# Mutations in a nanobody against a Pseudomonas DUF6630 protein

The target was a DUF6630 domain-containing protein from Pseudomonas.

Target sequence, possibly a single domain: MGILDRLFGGRFTMPPPEETNLFDQWLARFGKRFLHLDSGGENYDGFIVDADRLEDVIELAGRAGIHVRLESF

Starting nanobody, numbered sequentially rather than by an antibody scheme: EVQLVESGGGLVQPGGSLTLSCAASGFTLSTSPSAWYRQAPGKKRELVAGILRDGRTDYMDSVKGRFTISRDNAKNSVYLQMNSLRAEDTAVYYCAVVADNGIPGGFGPIFRPLWGQGTLVTVSS

Here is the predicted structure of the unmutated complex.
Amino acid sequence: MGILDRLFGGRFTMPPPEETNLFDQWLARFGKRFLHLDSGGENYDGFIVDADRLEDVIELAGRAGIHVRLESF
Amino acid sequence: EVQLVESGGGLVQPGGSLTLSCAASGFTLSTSPSAWYRQAPGKKRELVAGILRDGRTDYMDSVKGRFTISRDNAKNSVYLQMNSLRAEDTAVYYCAVVADNGIPGGFGPIFRPLWGQGTLVTVSS
């Protein structure tokens, strides 16, 4: 909790939820997707995956018990 | 310690040029996809230009040929060169980065989307 805030303790702005969609929309133009890590927290952390591997990564995450969510276009 | 600092905005006449800079500290831009967005009064924030780790770039149609995004890994900075500016380019410009936060996540690095505070560009006679 506090350690990540210390590591990123400089001035920055967390994007609003609607604006995390802007990153996925941009990445999609390059054949990439932003696969959000659903930790239940306030951050918008995630993975950048190739679009043609998206289904495989979602399946592997499910097997590992890692909760992921695709950002909407 | 983690910061994105935009600079280079200002007042410029139509047809003029500006260079926007975004300096990152506390993380490395060379592994972090970067982009410039802008927001004009009363409008939604829109992508202007983006650059991937491997150097591939993309631009919105209305700025293509006039604007150039680039990255200087030695200076840990990303730039937007804006030429042939028009009144409709007036906006707050935001540096945006999908930051490699150094935490492995089983499917590669975990990234965190970050925004700068913005720099105002006004194009007016």

All structures and outcomes described here were computed, and none was measured by experiment.

1. The first candidate combined the binder mutations D58N and G106P. In CDR2, D58 formed a salt bridge with target R29 and lay against F30, while G106 in CDR3 had no lasting contact. The takeaway was that predicted binding improved, and both mutations were carried forward. N58 rested on target R29 and F30 without the salt bridge, and P106 reached F47 and I66. Proline may have added nonpolar contact and stiffened the loop, but neither mutation was tested alone.

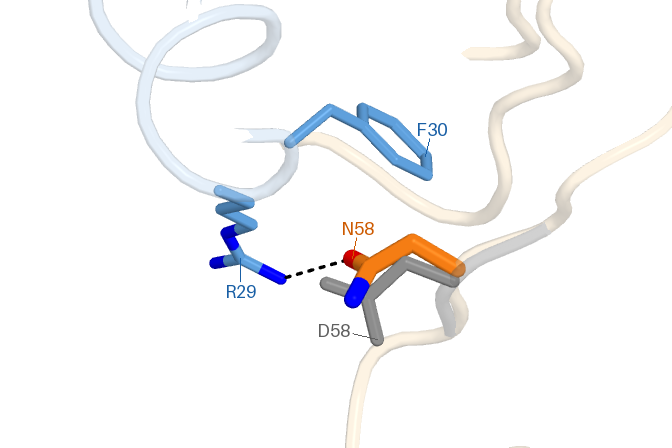
D58N beside target R29 and F30, with the old side chain gray, the new one orange and target residues blue. Only one of the repeated predictions is pictured each time, with dashes for its possible hydrogen bonds; the text counts only contacts that most of the models share.

2. V98L lengthened a CDR3 side chain that sat against target F23, W26 and F34. Following this mutation, the nanobody was predicted to bind more strongly, and it became the best design so far. L98 kept those partners and reached target L27 and I48, while binder F111 gained contact with F34. Leucine probably filled this hydrophobic pocket more completely.

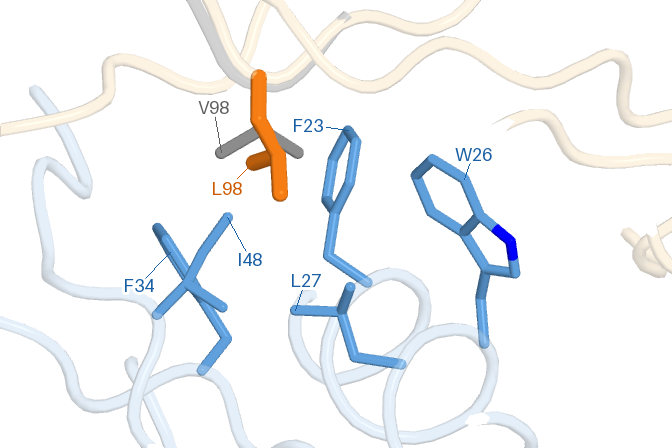
V98L among target F23, W26, L27, F34 and I48.

3. R56E reversed the charge of a CDR2 residue that leaned on target F30, near the similarly charged K32. In this variant, the modelled hold on the target was about the same, and the mutation was not kept. E56 still touched F30 but formed no salt bridge with K32. The repulsion it removed may have been weak to begin with.

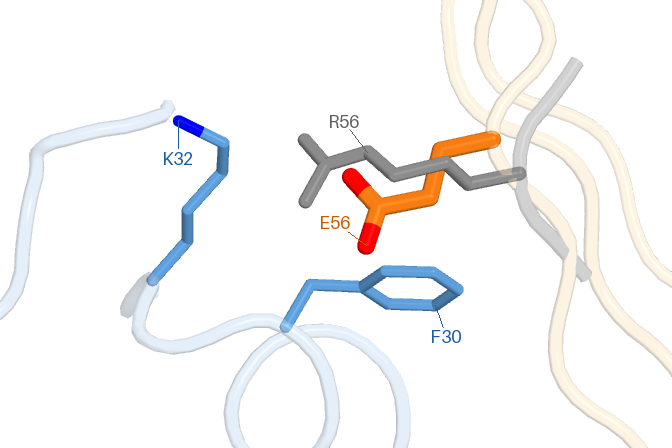
R56E near target F30 and K32.

4. I103R and F111Y came together in CDR3. I103 touched target L7 and F8, while F111 touched F34 and I48 and shared a backbone hydrogen bond with G46. With both applied, binding was expected to persist roughly unchanged, and neither was kept. Y111 preserved the contacts of F111, while R103 traded its nonpolar partners for a salt bridge with target D45. Binder N101 and R112 left target F8, and R112 lost its salt bridge with D5. Gains and losses may have cancelled.

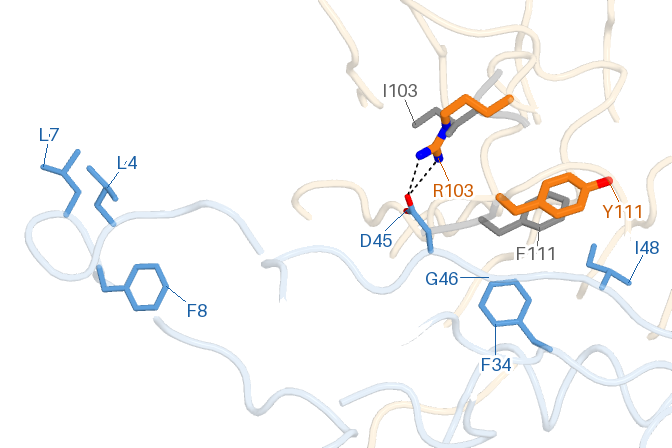
F111Y and I103R with target L4, L7, F8, F34, D45, G46 and I48.

5. I103V and F107V shrank CDR3 side chains, the first lying on target L7 and F8 and the second on F47, V57, L60 and A61. The computed verdict was weaker binding than the best design so far. V103 touched target L4 instead, V107 kept the same neighbors, and binder F111 lost F34. The valines probably buried less nonpolar surface, though their effects could not be separated.

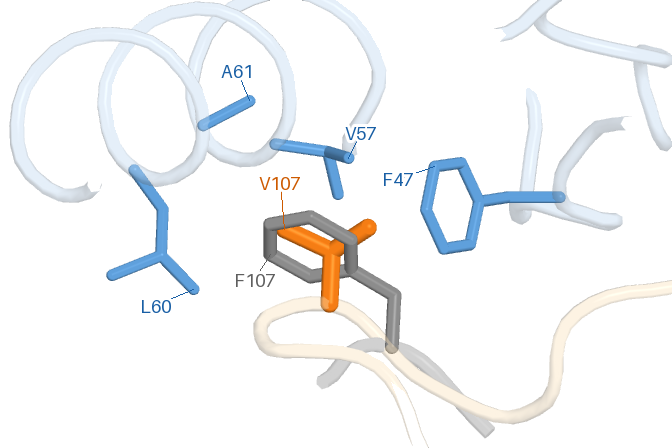
F107V against target F47, V57, L60 and A61.

6. R112M replaced a CDR3 arginine that formed salt bridges with target D5 and D45 and also touched F8 and N43. Here, predicted binding deteriorated. M112 only grazed target L4 and D45, and binder P33, L98 and N101 lost contact with I48, L27 and F8, respectively. A long side chain without a positive charge seemed insufficient at this acidic site.

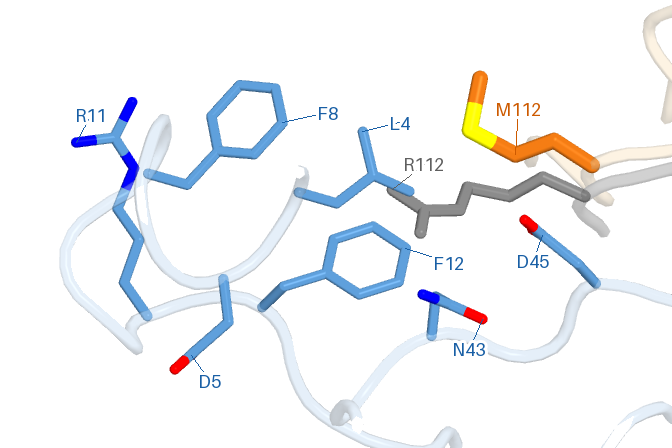
R112M with nearby target residues, including L4, D5, F8, N43 and D45.

7. I103V was next paired with G108I in CDR3. I103 lay against target L7 and F8, whereas G108 only brushed F47. Following these mutations, the nanobody was predicted to bind more weakly. I108 settled against target F47, but V103 had no stable partner, and binder F111 and R112 lost F34 and N43, respectively. Shortening I103, removing a flexible glycine, or both could have been responsible.

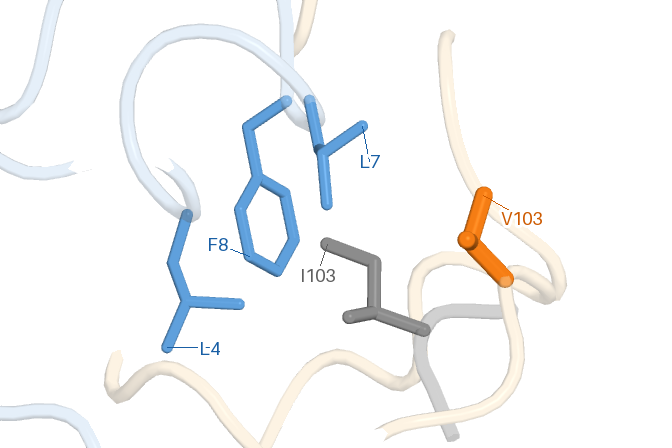
I103V beside target L4, L7 and F8.

8. F107P exchanged the CDR3 aromatic ring that covered target F47, V57, L60 and A61. In this variant, the computed hold was weaker. P107 reached only F47 and V57. Binder I103 lost target F8 and P106 lost F47, although framework V2 picked up F8. As with valine, a smaller side chain probably covered this broad patch less well.

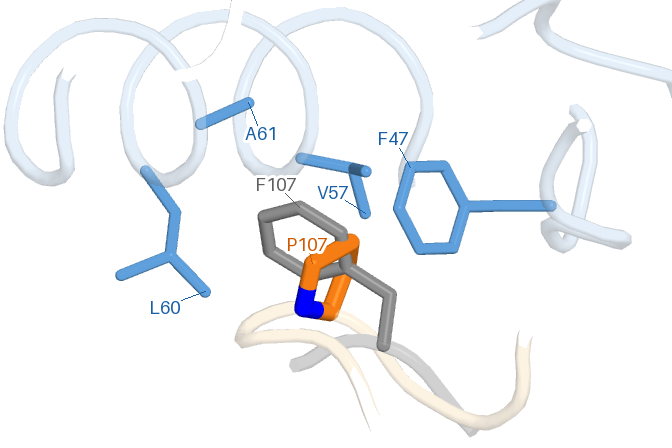
F107P against target F47, V57, L60 and A61.

9. A96D and L98I altered the start of CDR3, where A96 touched target F23 and L98 occupied the pocket of F23, W26, L27, F34 and I48. When both were applied, binding was expected to weaken. Both positions kept their partners. Binder L52 gained target W26, while F111 lost F34 and W115 lost L22. A charge against an aromatic ring may have been costly, as may the different branching of isoleucine.

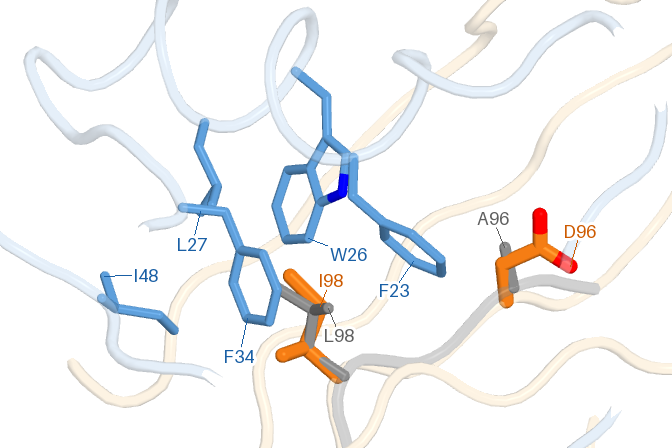
L98I and A96D among target F23, W26, L27, F34 and I48.

10. F111P changed the CDR3 residue that touched target F34 and I48 and bonded to the backbone of G46. The prediction was far weaker binding than the best design so far. The complex could not be modelled reliably, so its contacts were unknown. Proline lacks an amide hydrogen and restricts the backbone, which plausibly disrupted pairing with the target strand.

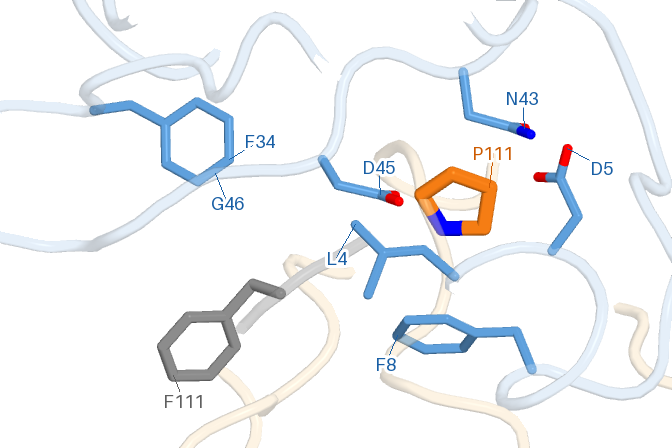
F111P laid onto the earlier design's pose, near target residues including F34, D45 and G46.

11. S34D in CDR1 accompanied R112D in CDR3. S34 only skimmed target W26, while R112 paired with D5 and D45 and touched F8 and N43. For this pair, computed binding deteriorated. D34 remained marginal, and D112 placed a negative charge near target D45. Binder Y59 lost its hydrogen bond with target R29, N101 lost F8, and I103 lost L7. Charge repulsion was a likely cause, although S34D could have contributed.

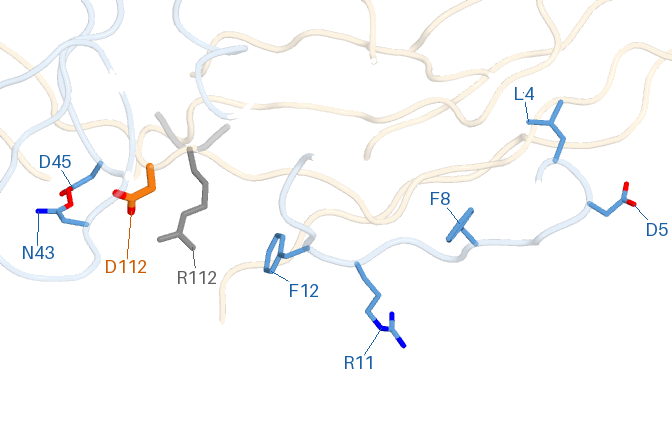
R112D with nearby target residues, including D5, F8, N43 and D45.

12. I110A trimmed a CDR3 side chain lying against target L4, D45 and F47. Following the mutation, the nanobody was predicted to bind more weakly. A110 retained L4 and F47 but not D45, and binder I103 and F111 lost target F8 and F34, respectively. The bulk of isoleucine may have helped seat the surrounding loop.

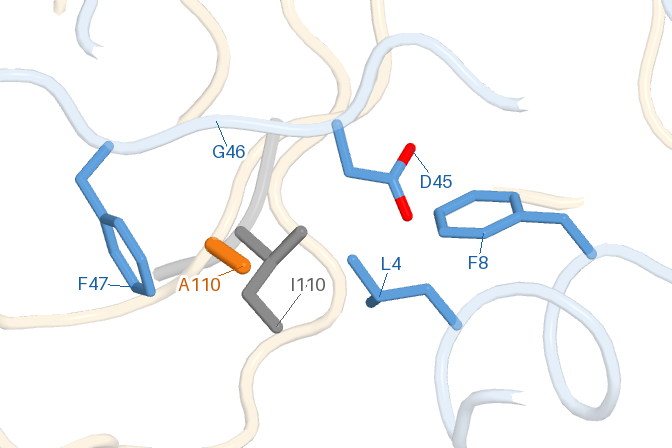
I110A beside target L4, F8, D45, G46 and F47.

13. F111R replaced the CDR3 ring resting on target F34 and I48, next to the backbone bond with G46. In this variant, the modelled hold was weaker. R111 kept all these interactions, so the contacts did not explain the result. Since tyrosine had appeared tolerable, the cost may have come from placing a charge in nonpolar surroundings.

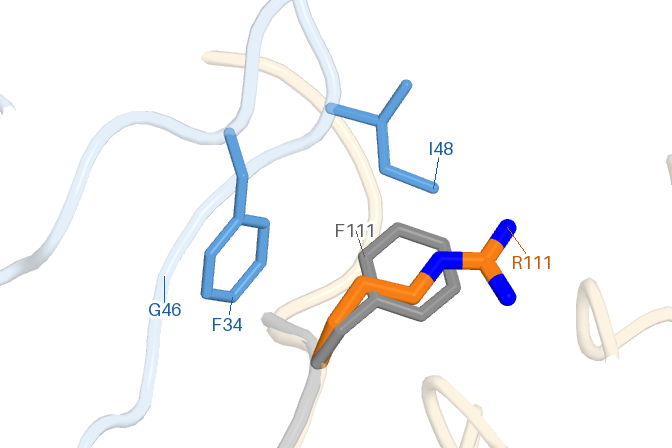
F111R beside target F34, G46 and I48.

14. P113Q changed a CDR3 proline that lay among target F23, F34 and Y44. With this mutation applied, binding was expected to strengthen, and the candidate became the best design so far. Q113 kept those neighbors and added a hydrogen bond to target H36 and a backbone bond with Y44, although binder F111 lost F34. Glutamine offered both an amide hydrogen on the backbone and a polar side chain, which probably accounted for the gain.

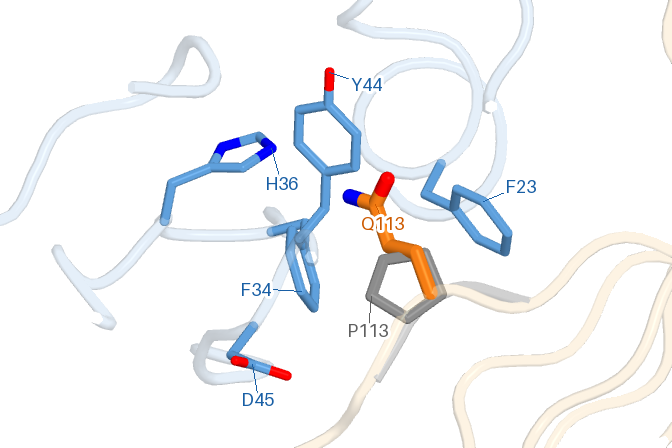
P113Q among target F23, F34, H36, Y44 and D45.

15. Q113A shortened the new glutamine, which touched target F23, F34 and Y44 and bonded to H36 and the Y44 backbone. The computed verdict was weaker binding than the best design so far. A113 kept the backbone bond but lost H36 and F34. Binder L114 left target F12, while binder E1 gained a salt bridge with R11. This suggested that the glutamine side chain mattered beyond backbone pairing.

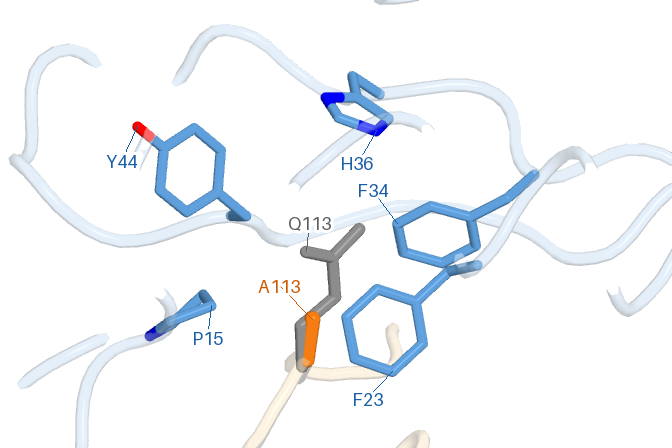
Q113A among target P15, F23, F34, H36 and Y44.

16. V97P altered a CDR3 residue with only a glancing contact to target F23. Here, predicted binding deteriorated sharply. No dependable model of the complex emerged. So slight a contact could hardly explain the loss, and proline more likely distorted the binder strand leading into CDR3.

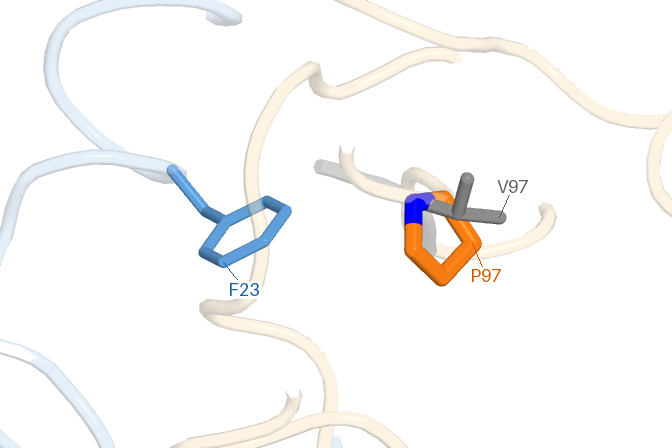
V97P laid onto the earlier design's pose, beside target F23.

17. R112T replaced the CDR3 arginine that paired with target D5 and D45, touched F8 and N43, and now also bonded to the G10 backbone. Following this mutation, the nanobody was predicted to bind more weakly. T112 touched target F12 and hydrogen-bonded to D45, while binder I103 lost F8. A neutral hydrogen bond apparently could not replace the charge and reach of arginine.

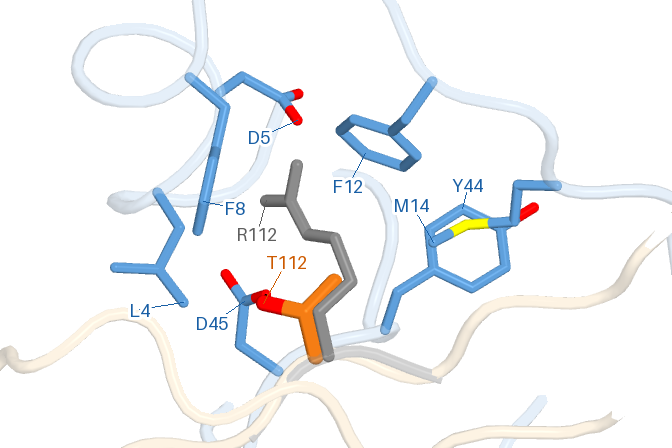
R112T with nearby target residues, including D5, F8, F12 and D45.

18. A96V enlarged the CDR3 alanine facing target F23. In this variant, the computed hold was weaker. V96 still touched F23 and binder L52 gained target W26, but Q113 lost its hydrogen bond to H36. Together with the earlier aspartate candidate, this suggested little room at position 96.

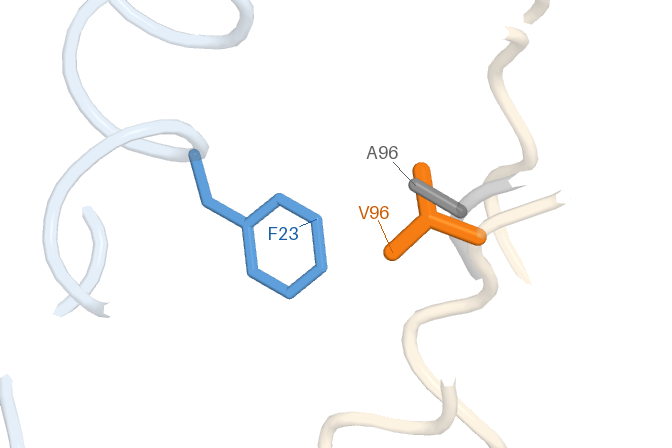
A96V beside target F23.

19. N101S and I103R changed CDR3 where N101 touched target F8 and I103 now touched L4, L7 and F8. When both were applied, binding was expected to weaken. S101 kept F8, but R103 touched only L7 and formed no salt bridge as it had in candidate 4. Binder R112 lost target N43, while framework R45 gained a salt bridge with E19. Reduced cover of the target's first helix may have been the cause, but neither mutation was isolated.

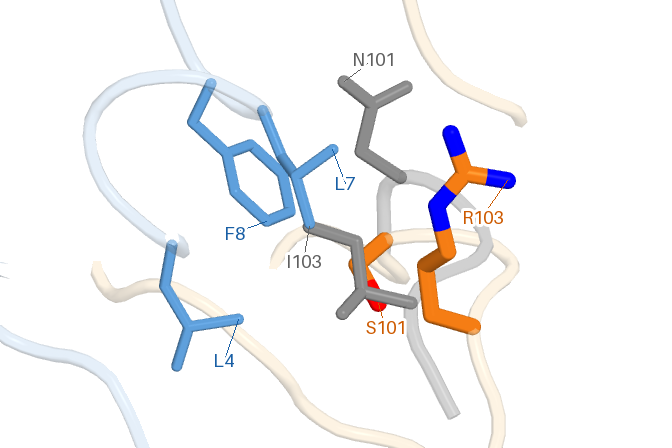
I103R and N101S beside target L4, L7 and F8.

The best design overall was candidate 14, which carried D58N, V98L, G106P and P113Q. It had a confidently modelled interface and was predicted to bind far better than the starting nanobody.

Final sequence: EVQLVESGGGLVQPGGSLTLSCAASGFTLSTSPSAWYRQAPGKKRELVAGILRDGRTNYMDSVKGRFTISRDNAKNSVYLQMNSLRAEDTAVYYCAVLADNGIPGPFGPIFRQLWGQGTLVTVSS

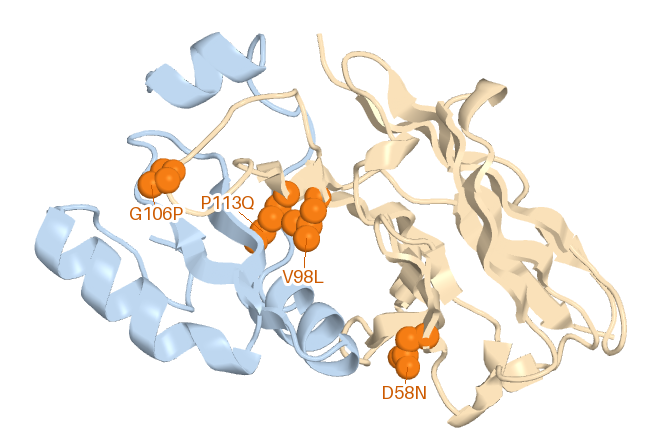
The final complex, with the target pale blue, the binder pale orange and side chains that differ from the start as orange spheres.

The predictions favored a binder whose CDR3 covered the target's hydrophobic patches. Leucine suited binder position 98, in the pocket around target F23, W26 and F34. Aromatic rings were favored at 107, over target F47 and L60, and at 111, beside I48, as was a bulky aliphatic residue at 110. Binder N58, I103 and P106 had support only from paired mutations.

The favored polar anchors were arginine at binder position 112, facing target D5 and D45, and glutamine at 113, reaching H36, together with backbone bonds to target G46 and Y44. The predictions argued against proline at binder positions 97, 107, 111 and 113, arginine at 111, neutral or acidic residues at 112, and enlarging the alanine at 96.